Designing a minibinder against an NlpE C-terminal OB domain protein

How can a small protein grip a surface where greasy, polar and charged groups lie side by side? It has to cover nonpolar patches without stranding polar groups away from water. Here a 66-residue minibinder faces that problem on the NlpE C-terminal OB domain-containing protein of a Rhodobacterales bacterium. Every structure and binding outcome below is a computed prediction, with no experiment behind it.

Target sequence: MIKKLLVVSGLLLSGCSSLDQNPTRMTGAYVFGHEVRSFHPCGSSKAYWAVLPEAEAKRLNNLSLKKAQRTGKPYQPVFVDLTGHLRPSENEQGFAADYDAVLMVATVHAAQNAIPAGCVVSTGN

Starting binder sequence: QVSFPAAPPRRLEAIDAKPRDLTVEFEPGEDGPSFRAKTPEGEPVIVFAFPDGDRVKLYVYRLRRN

Modelled complex:
Amino acid sequence: MIKKLLVVSGLLLSGCSSLDQNPTRMTGAYVFGHEVRSFHPCGSSKAYWAVLPEAEAKRLNNLSLKKAQRTGKPYQPVFVDLTGHLRPSENEQGFAADYDAVLMVATVHAAQNAIPAGCVVSTGN
Amino acid sequence: QVSFPAAPPRRLEAIDAKPRDLTVEFEPGEDGPSFRAKTPEGEPVIVFAFPDGDRVKLYVYRLRRN
Repeated sequence: MIKKLLVVSGLLLSGCSSLDQNPTRMTGAYVFGHEVRSFHPCGSSKAYWAVLPEAEAKRLNNLSLKKAQRTGKPYQPVFVDLTGHLRPSENEQGFAADYDAVLMVATVHAAQNAIPAGCVVSTGN
Repeated sequence: QVSFPAAPPRRLEAIDAKPRDLTVEFEPGEDGPSFRAKTPEGEPVIVFAFPDGDRVKLYVYRLRRN
């Protein structure tokens, strides 16, 4: 009886992908535009499809779009400090499947137009 | 302003297209100054139109071909 529970615990190791799903604080570049809502962590070549709470999405999207309008260039990045977790992207529909993961954003702590010089991000999205 | 290079999104690539050769499909959307169009060959593209002094600057993107 107890031995059956231990065998089930062994199978849970195959689900250990959820262990790295704890919310993590990150800084990086957020980009919004037609067919794009991505996050690019500072100092990483990774690019994530970003899912944000509606209120934060509206604010960040507006920052990115206003920057694009002001600069005359599409897909303009804004700097964000956030907490979120990653999930696999391979089962996502549309453009999200082309990213390294889906970033599920819980909290946006700060946002600004300027990308700090020390925040090096991928140019490929 | 400070920005990282304006690279196209991962699945999109910039193309050189003349505005007069594009057929507009939809009005500008909620995603800012962008709209969908087609090339003369019927290929779907995304067009951004930005004021540039007394002119308009266009950026045209299509789906990246593998």

Each round makes substitutions in the reference, meaning the best binder so far, and is judged against it. The first reference is the starting binder, which has no reliable placement on the target.

Round 1. Q: What does glutamine in place of Phe50, on the binder's third strand, do? A: Predicted affinity decreases. Neither version docks convincingly, so contacts cannot explain the result, and the starting binder stays the reference.

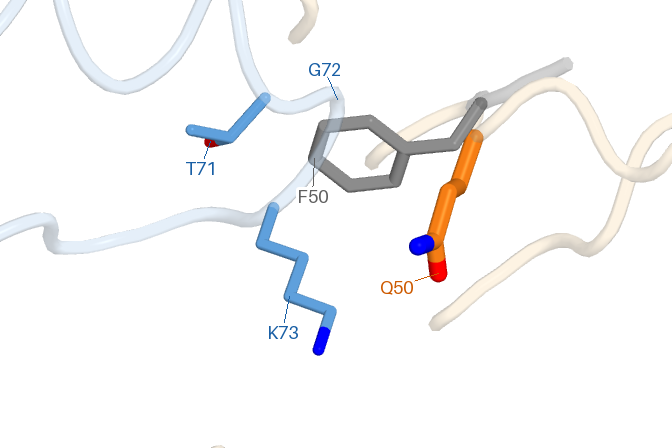
Glutamine (orange) in place of Phe50 (gray), with target Thr71, Gly72 and Lys73 (blue) and the old binder overlaid on the new pose. Throughout, dashed lines are the polar contacts of just the one model drawn; the text follows the consensus of the predictions, so the two can differ.

Round 2. Q: What about methionine in place of Ala7 and tyrosine in place of Gly32, both in binder loops? A: The pair brings a predicted gain and becomes the reference. A defined pose appears, with Met7 resting against target Ala29, Val31, His40, Pro77 and Thr123 and making a backbone-to-backbone hydrogen bond with target Tyr75. Binder Tyr32 meets target Leu65 and also hydrogen bonds to the Tyr75 backbone. The larger side chains plausibly supply surface to bury, though neither can be credited alone.

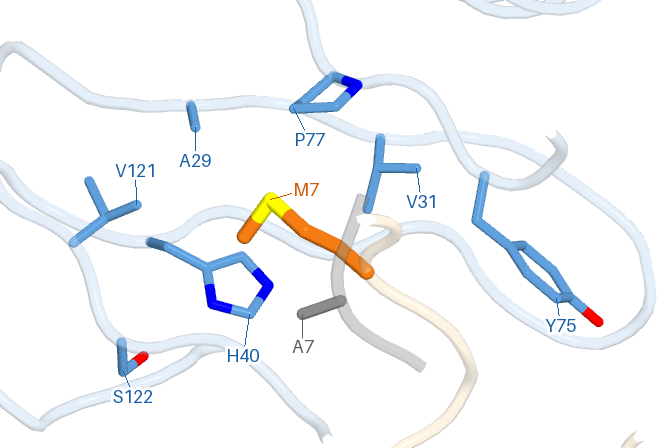
Methionine in place of Ala7 near target Ala29, Val31, His40 and Pro77, with the old binder overlaid on the new pose.

Round 3. Q: How does asparagine in place of Glu13, on the binder's first strand, fare? A: It underperforms badly in silico. Glu13 has no lasting contact with the target, yet the pose becomes uncertain without it. The contacts offer no explanation.

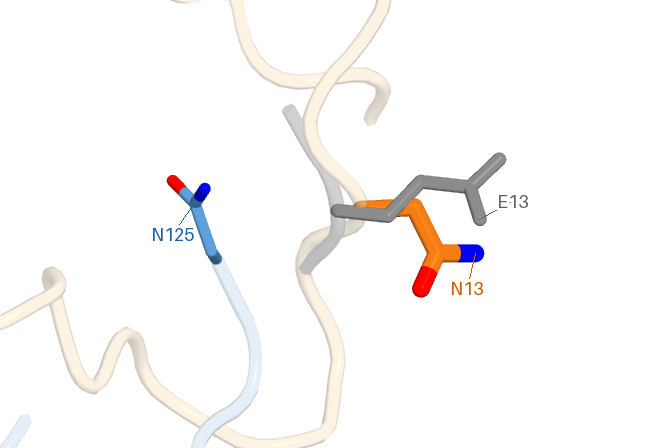
Asparagine in place of Glu13, with target Asn125.

Round 4. Q: What follows from leucine in place of Phe4 and tyrosine in place of Ala6, in the binder's N-terminal loop? A: The predicted effect is negative. Phe4 lies against target Pro77, Ile115 and Val121, with a backbone hydrogen bond to Gln76, whereas leucine meets only Thr71. Ala6 merely grazes the target, while tyrosine reaches target Lys73 and Asn125, and binder Ser3 leaves Thr71 and Lys73. Vacating the nonpolar patch may be the cost, but the substitutions are not separated.

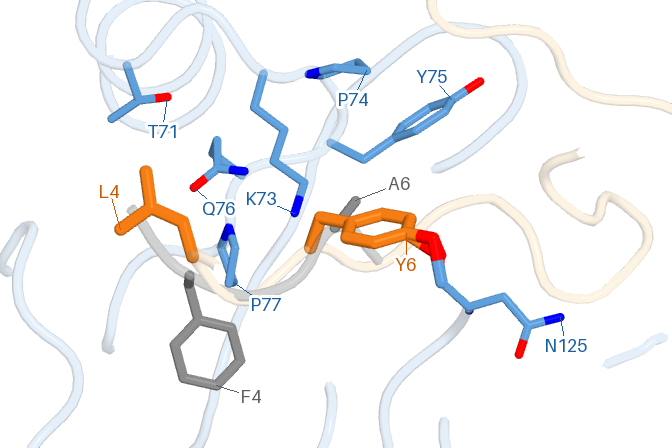
Leucine in place of Phe4 and tyrosine in place of Ala6, with target Thr71, Lys73, Pro77 and Asn125.

Round 5. Q: And tyrosine in place of Phe4, together with tryptophan in place of Phe50? A: There is a predicted loss. Tyrosine keeps the contacts of Phe4 and adds target Thr123. Tryptophan gains a hydrogen bond to the backbone of target Ala68 but gives up Gln69 and Lys73. Either a hydroxyl on a greasy patch or extra bulk on the third strand could be responsible.

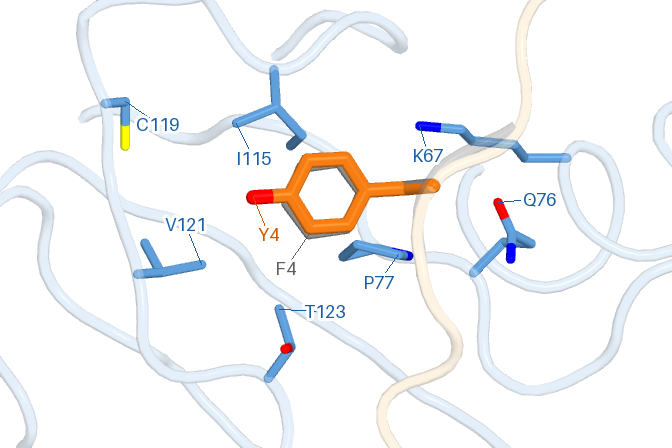
Tyrosine in place of Phe4, with target Gln76, Pro77, Ile115, Val121 and Thr123.

Round 6. Q: What happens with phenylalanine in place of Met7? A: Predicted affinity is about unchanged, so methionine stays. The ring keeps the backbone bond to target Tyr75 and trades Ala29 for Val121, which binder Phe4 relinquishes. This patch seems to accept either large nonpolar side chain.

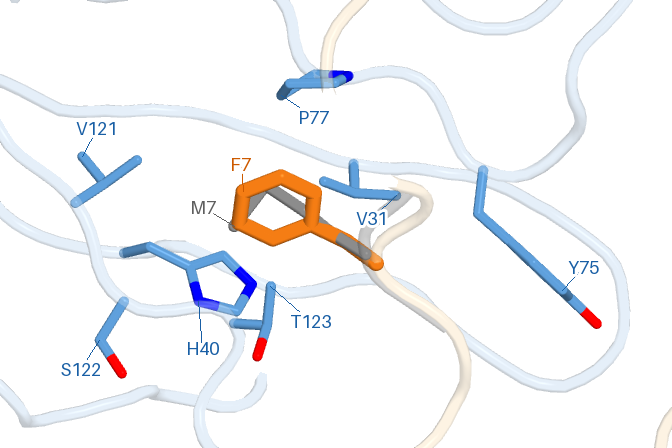
Phenylalanine in place of Met7, with target Val31, His40, Pro77 and Val121.

Round 7. Q: How does alanine in place of Glu13 compare with the reference? A: Predicted affinity decreases, and the docking is again unreliable. Both replacements at this position remove a negative charge, so the glutamate may support the binder's fold or charge balance, although no target contact shows this.

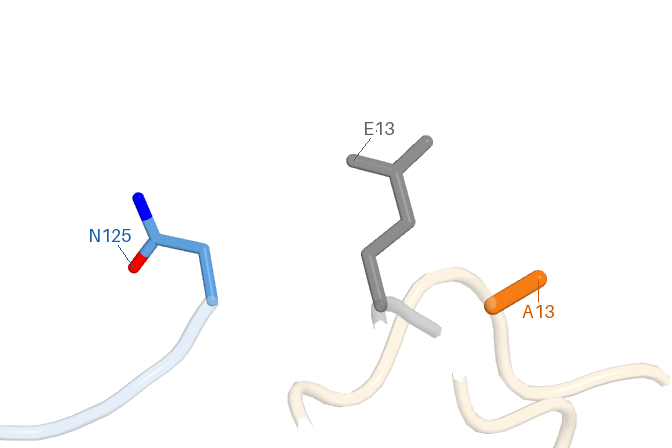
Alanine in place of Glu13, overlaid on the reference pose, with target Asn125.

Round 8. Q: What comes of isoleucine in place of Pro5, in the N-terminal loop? A: The predicted effect is roughly neutral, and proline is retained. Pro5 only brushes target Tyr75, Gln76 and Pro77. Isoleucine picks up a backbone hydrogen bond to Gln76 as binder Phe4 loses its own. Binder Met7 gains target Val121 while Ser3 loses its packing, so the changes may cancel.

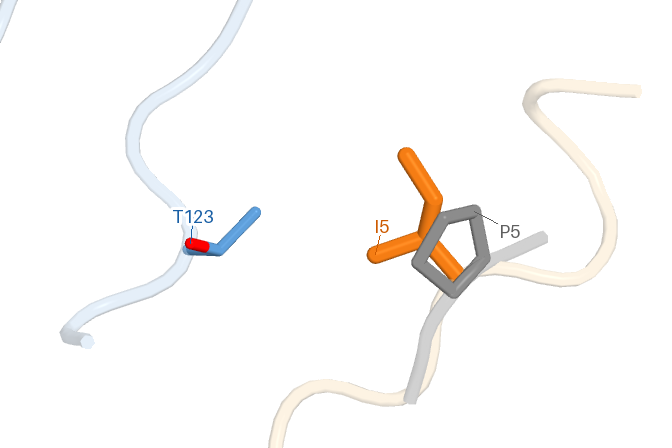
Isoleucine in place of Pro5, with target Thr123.

Round 9. Q: What does lysine in place of Tyr59, on the binder's fourth strand, do? A: It causes a large predicted loss. Tyr59 covers target Gly72, Lys73 and Pro74 and hydrogen bonds to the Gly72 backbone, while the variant finds no dependable pose. Lysine lacks the flat ring and probably brings an unwelcome positive charge toward Lys73.

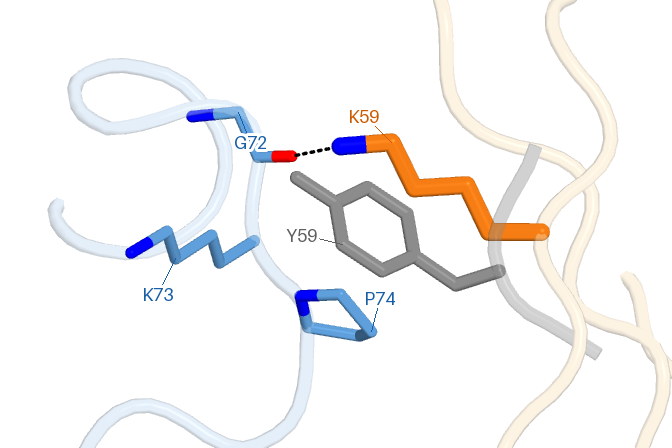
Lysine in place of Tyr59, with target Gly72, Lys73 and Pro74.

Round 10. Q: What about glycine in place of Ala6? A: The variant underperforms in silico. Both residues only skim target Pro74, Tyr75 and Gln76. Binder Tyr32 gains target His34, but Ser3 loses its packing and Met7 slips off target Ala29. Glycine may leave the loop too flexible to seat these neighbours.

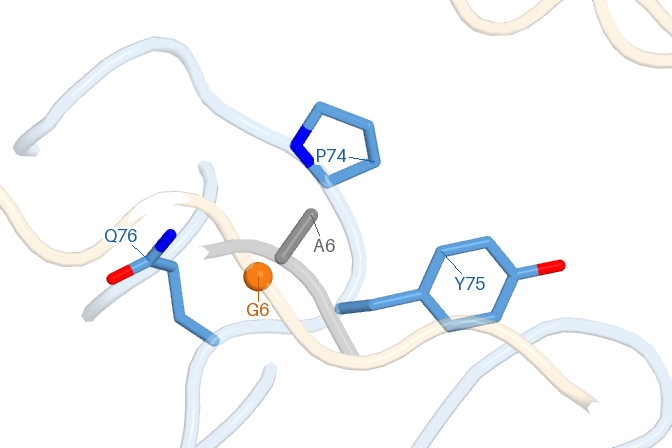
Glycine in place of Ala6, with target Pro74, Tyr75 and Gln76.

Round 11. Q: How does glutamine in place of Phe50 fare in the current reference? A: Predicted affinity increases greatly, and the substitution is carried forward. Phe50 spans target Ala68, Gln69, Gly72, Lys73 and Pro74, whereas glutamine touches only Gly72. Binder Ala6 now settles on target Pro74, and binder Tyr32 on target Phe32 and His34. Meanwhile binder Phe48 leaves His34, and Tyr59 loses its Gly72 bond and Lys73 packing. Removing a bulky ring may let the interface reseat. The predicted loss from the same substitution in round 1 suggests that the benefit needs the pose that arrives with Met7 and Tyr32.

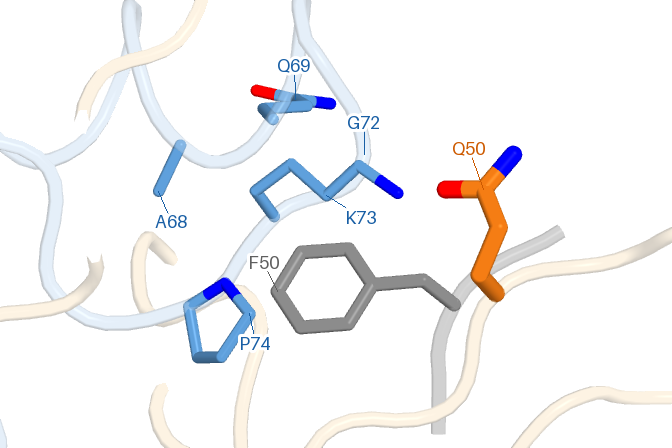
Glutamine in place of Phe50, with target Ala68, Gln69, Gly72, Lys73 and Pro74.

Round 12. Q: What is the effect of lysine in place of Pro40, in a binder loop? A: The variant roughly ties the reference in silico and is not adopted. Neither residue engages the target consistently, which fits a tolerant position outside the interface.

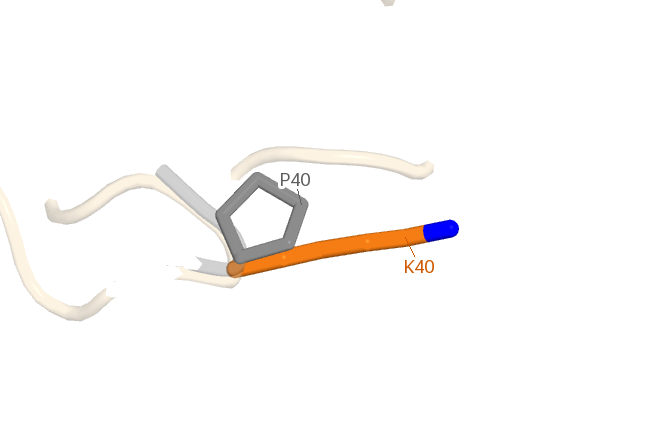
Lysine in place of Pro40, with no target residue near enough to draw.

Round 13. Q: And threonine in place of Glu27, also in a binder loop? A: The predicted effect is positive, making this the new reference. Neither residue holds a target contact. Elsewhere, binder Tyr32 leaves target Gly33, and binder Lys57 approaches the similarly charged target Lys73. Neither shift looks helpful, so the gain is unexplained.

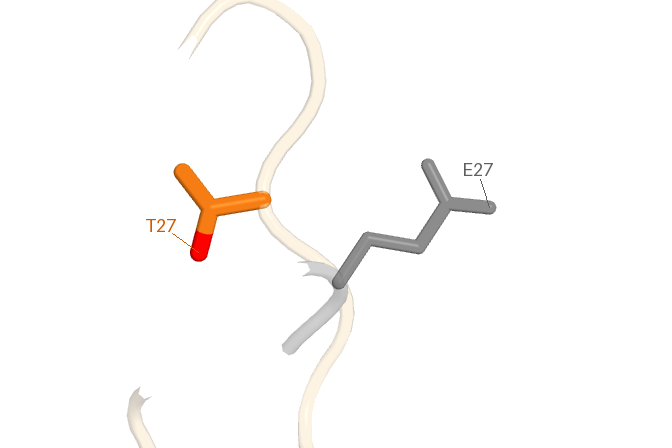
Threonine in place of Glu27, with no target residue close enough to show.

Round 14. Q: What happens with tyrosine in place of Glu30, in the same loop? A: Predicted affinity decreases. Glu30 hydrogen bonds to target His34, while tyrosine finds no regular partner. Losing that bond probably outweighs any relief as binder Lys57 moves away from target Lys73.

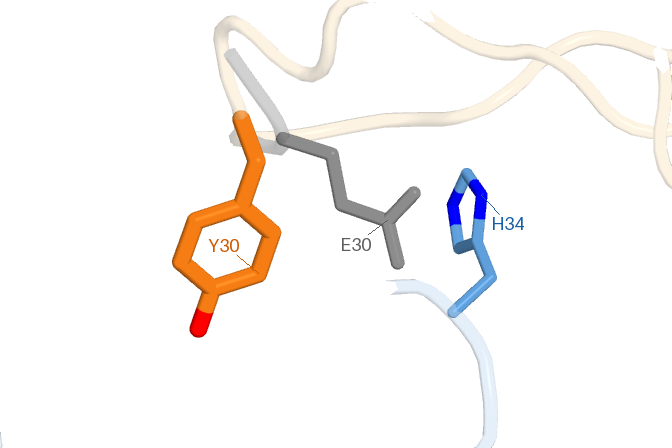
Tyrosine in place of Glu30, with target His34.

Round 15. Q: What follows from aspartate in place of Ser3, near the binder's N-terminus? A: A large predicted loss follows. Serine nestles against target Thr71 and Lys73. Aspartate forms a salt bridge with Lys73 but leaves Thr71, and binder Tyr59 loses a hydrogen bond to that lysine. The new ion pair may divert Lys73 without repaying the cost of stripping water from the charges.

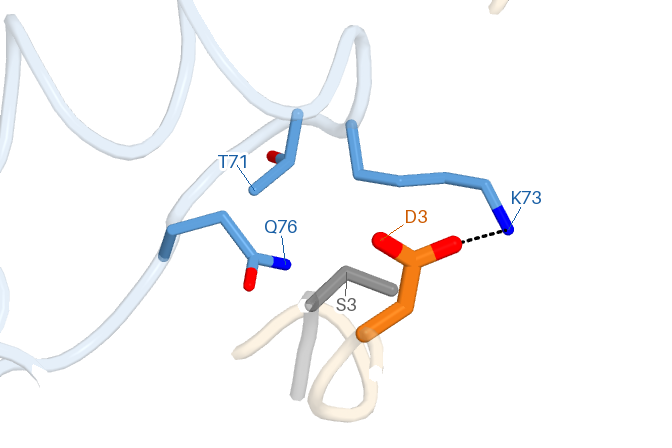
Aspartate in place of Ser3, with target Thr71, Lys73 and Gln76.

Round 16. Q: How does arginine in place of Pro33, in the loop carrying Tyr32, perform? A: It underperforms by a wide margin in silico. Proline sits against target Leu65 and Gln69 on a helix, whereas arginine hardly reaches Gln69. Although binder Tyr59 regains its Lys73 packing, binder Ala6, Glu30 and Tyr32 lose their respective links to target Pro74, His34 and Phe32. The compact, rigid proline probably shapes the loop for its neighbours.

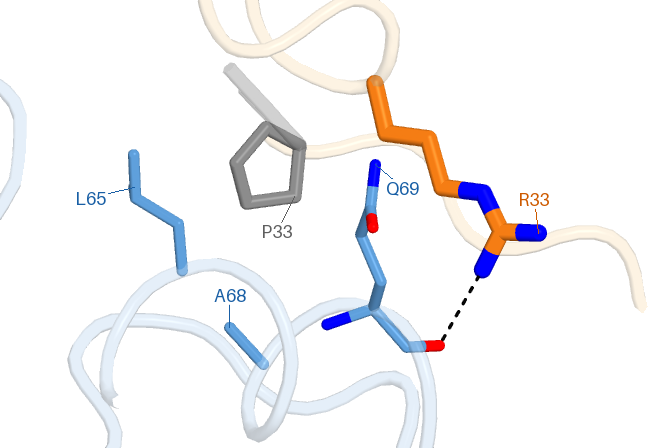
Arginine in place of Pro33, with target Leu65, Ala68 and Gln69.

Round 17. Q: What comes of asparagine in place of Arg10, in the N-terminal loop? A: Predicted affinity decreases sharply. Arg10 lies along target Asp98 and Tyr99, hydrogen bonds with both through backbone atoms, and forms a salt bridge with Asp100. The variant cannot be placed reliably, presumably because asparagine has neither the reach nor the charge for this acidic stretch.

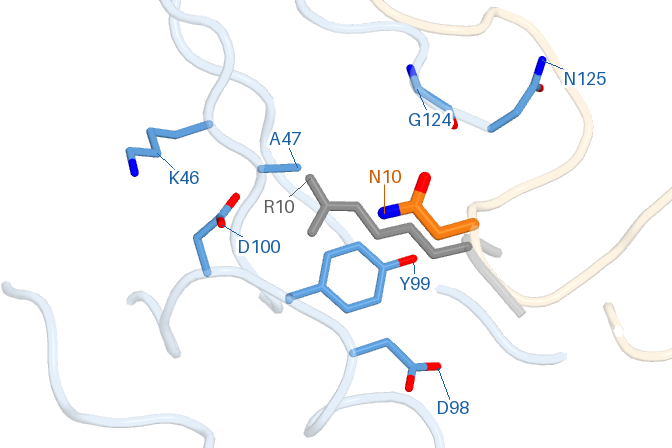
Asparagine in place of Arg10, overlaid on the reference pose, with target Asp98, Tyr99 and Asp100.

Round 18. Q: What about leucine in place of Pro33, with serine in place of Phe48 on the third strand? A: The predicted effect is strongly negative. In the reference, Pro33 meets target Leu65 and Gln69, and Phe48 covers target Pro74 and Tyr75. The variant has no trustworthy pose, which could reflect a looser loop, lost aromatic packing or both.

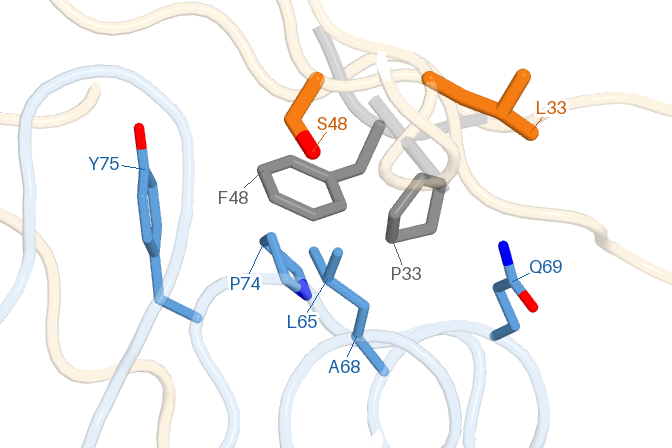
Leucine in place of Pro33 and serine in place of Phe48, with target Leu65, Gln69, Pro74 and Tyr75.

The best design overall is the reference from round 13, carrying Met7, Thr27, Tyr32 and Gln50. It far outperforms the starting binder in silico, and its interface is modelled with confidence.

Final binder sequence: QVSFPAMPPRRLEAIDAKPRDLTVEFTPGEDYPSFRAKTPEGEPVIVFAQPDGDRVKLYVYRLRRN

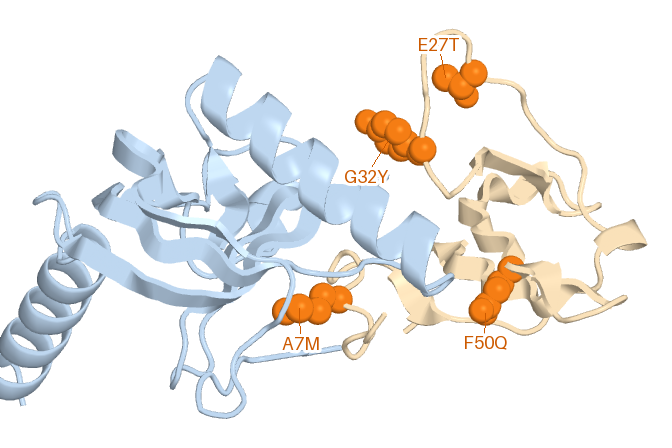
The final complex, with the target pale blue, the binder pale orange and the side chains that differ from the start as orange spheres.

What does this target want from a binder? The predictions favor an N-terminal loop with nonpolar anchors followed by positive charge. Binder Phe4 covers target Pro77, Ile115 and Val121, while methionine or phenylalanine at position 7 covers target Val31 and His40 and pairs with the Tyr75 backbone. Binder Arg10 supplies a long cationic side chain for target Asp100. Binder Arg11 likewise pairs with target Asp98, though no substitution tests it.

Around target Gly72 to Tyr75, the predictions favor tyrosine at binder position 59, alongside the ring of Phe48, and glutamine over phenylalanine at 50 once Met7 and Tyr32 are present. In the loop facing target His34 and Leu65, they favor a hydrogen-bonding Glu30, an aromatic Tyr32 and a rigid Pro33. Binder Glu13 and Thr27 are preferred for reasons the contacts do not reveal.

The predictions argue against new charges at binder positions 3, 33 and 59, even where a salt bridge forms, and against glycine at 6 or a short neutral residue at 10. Extra contacts at one position do not guarantee a predicted gain, and a substitution rejected before the binder has a defined pose can deserve a second try.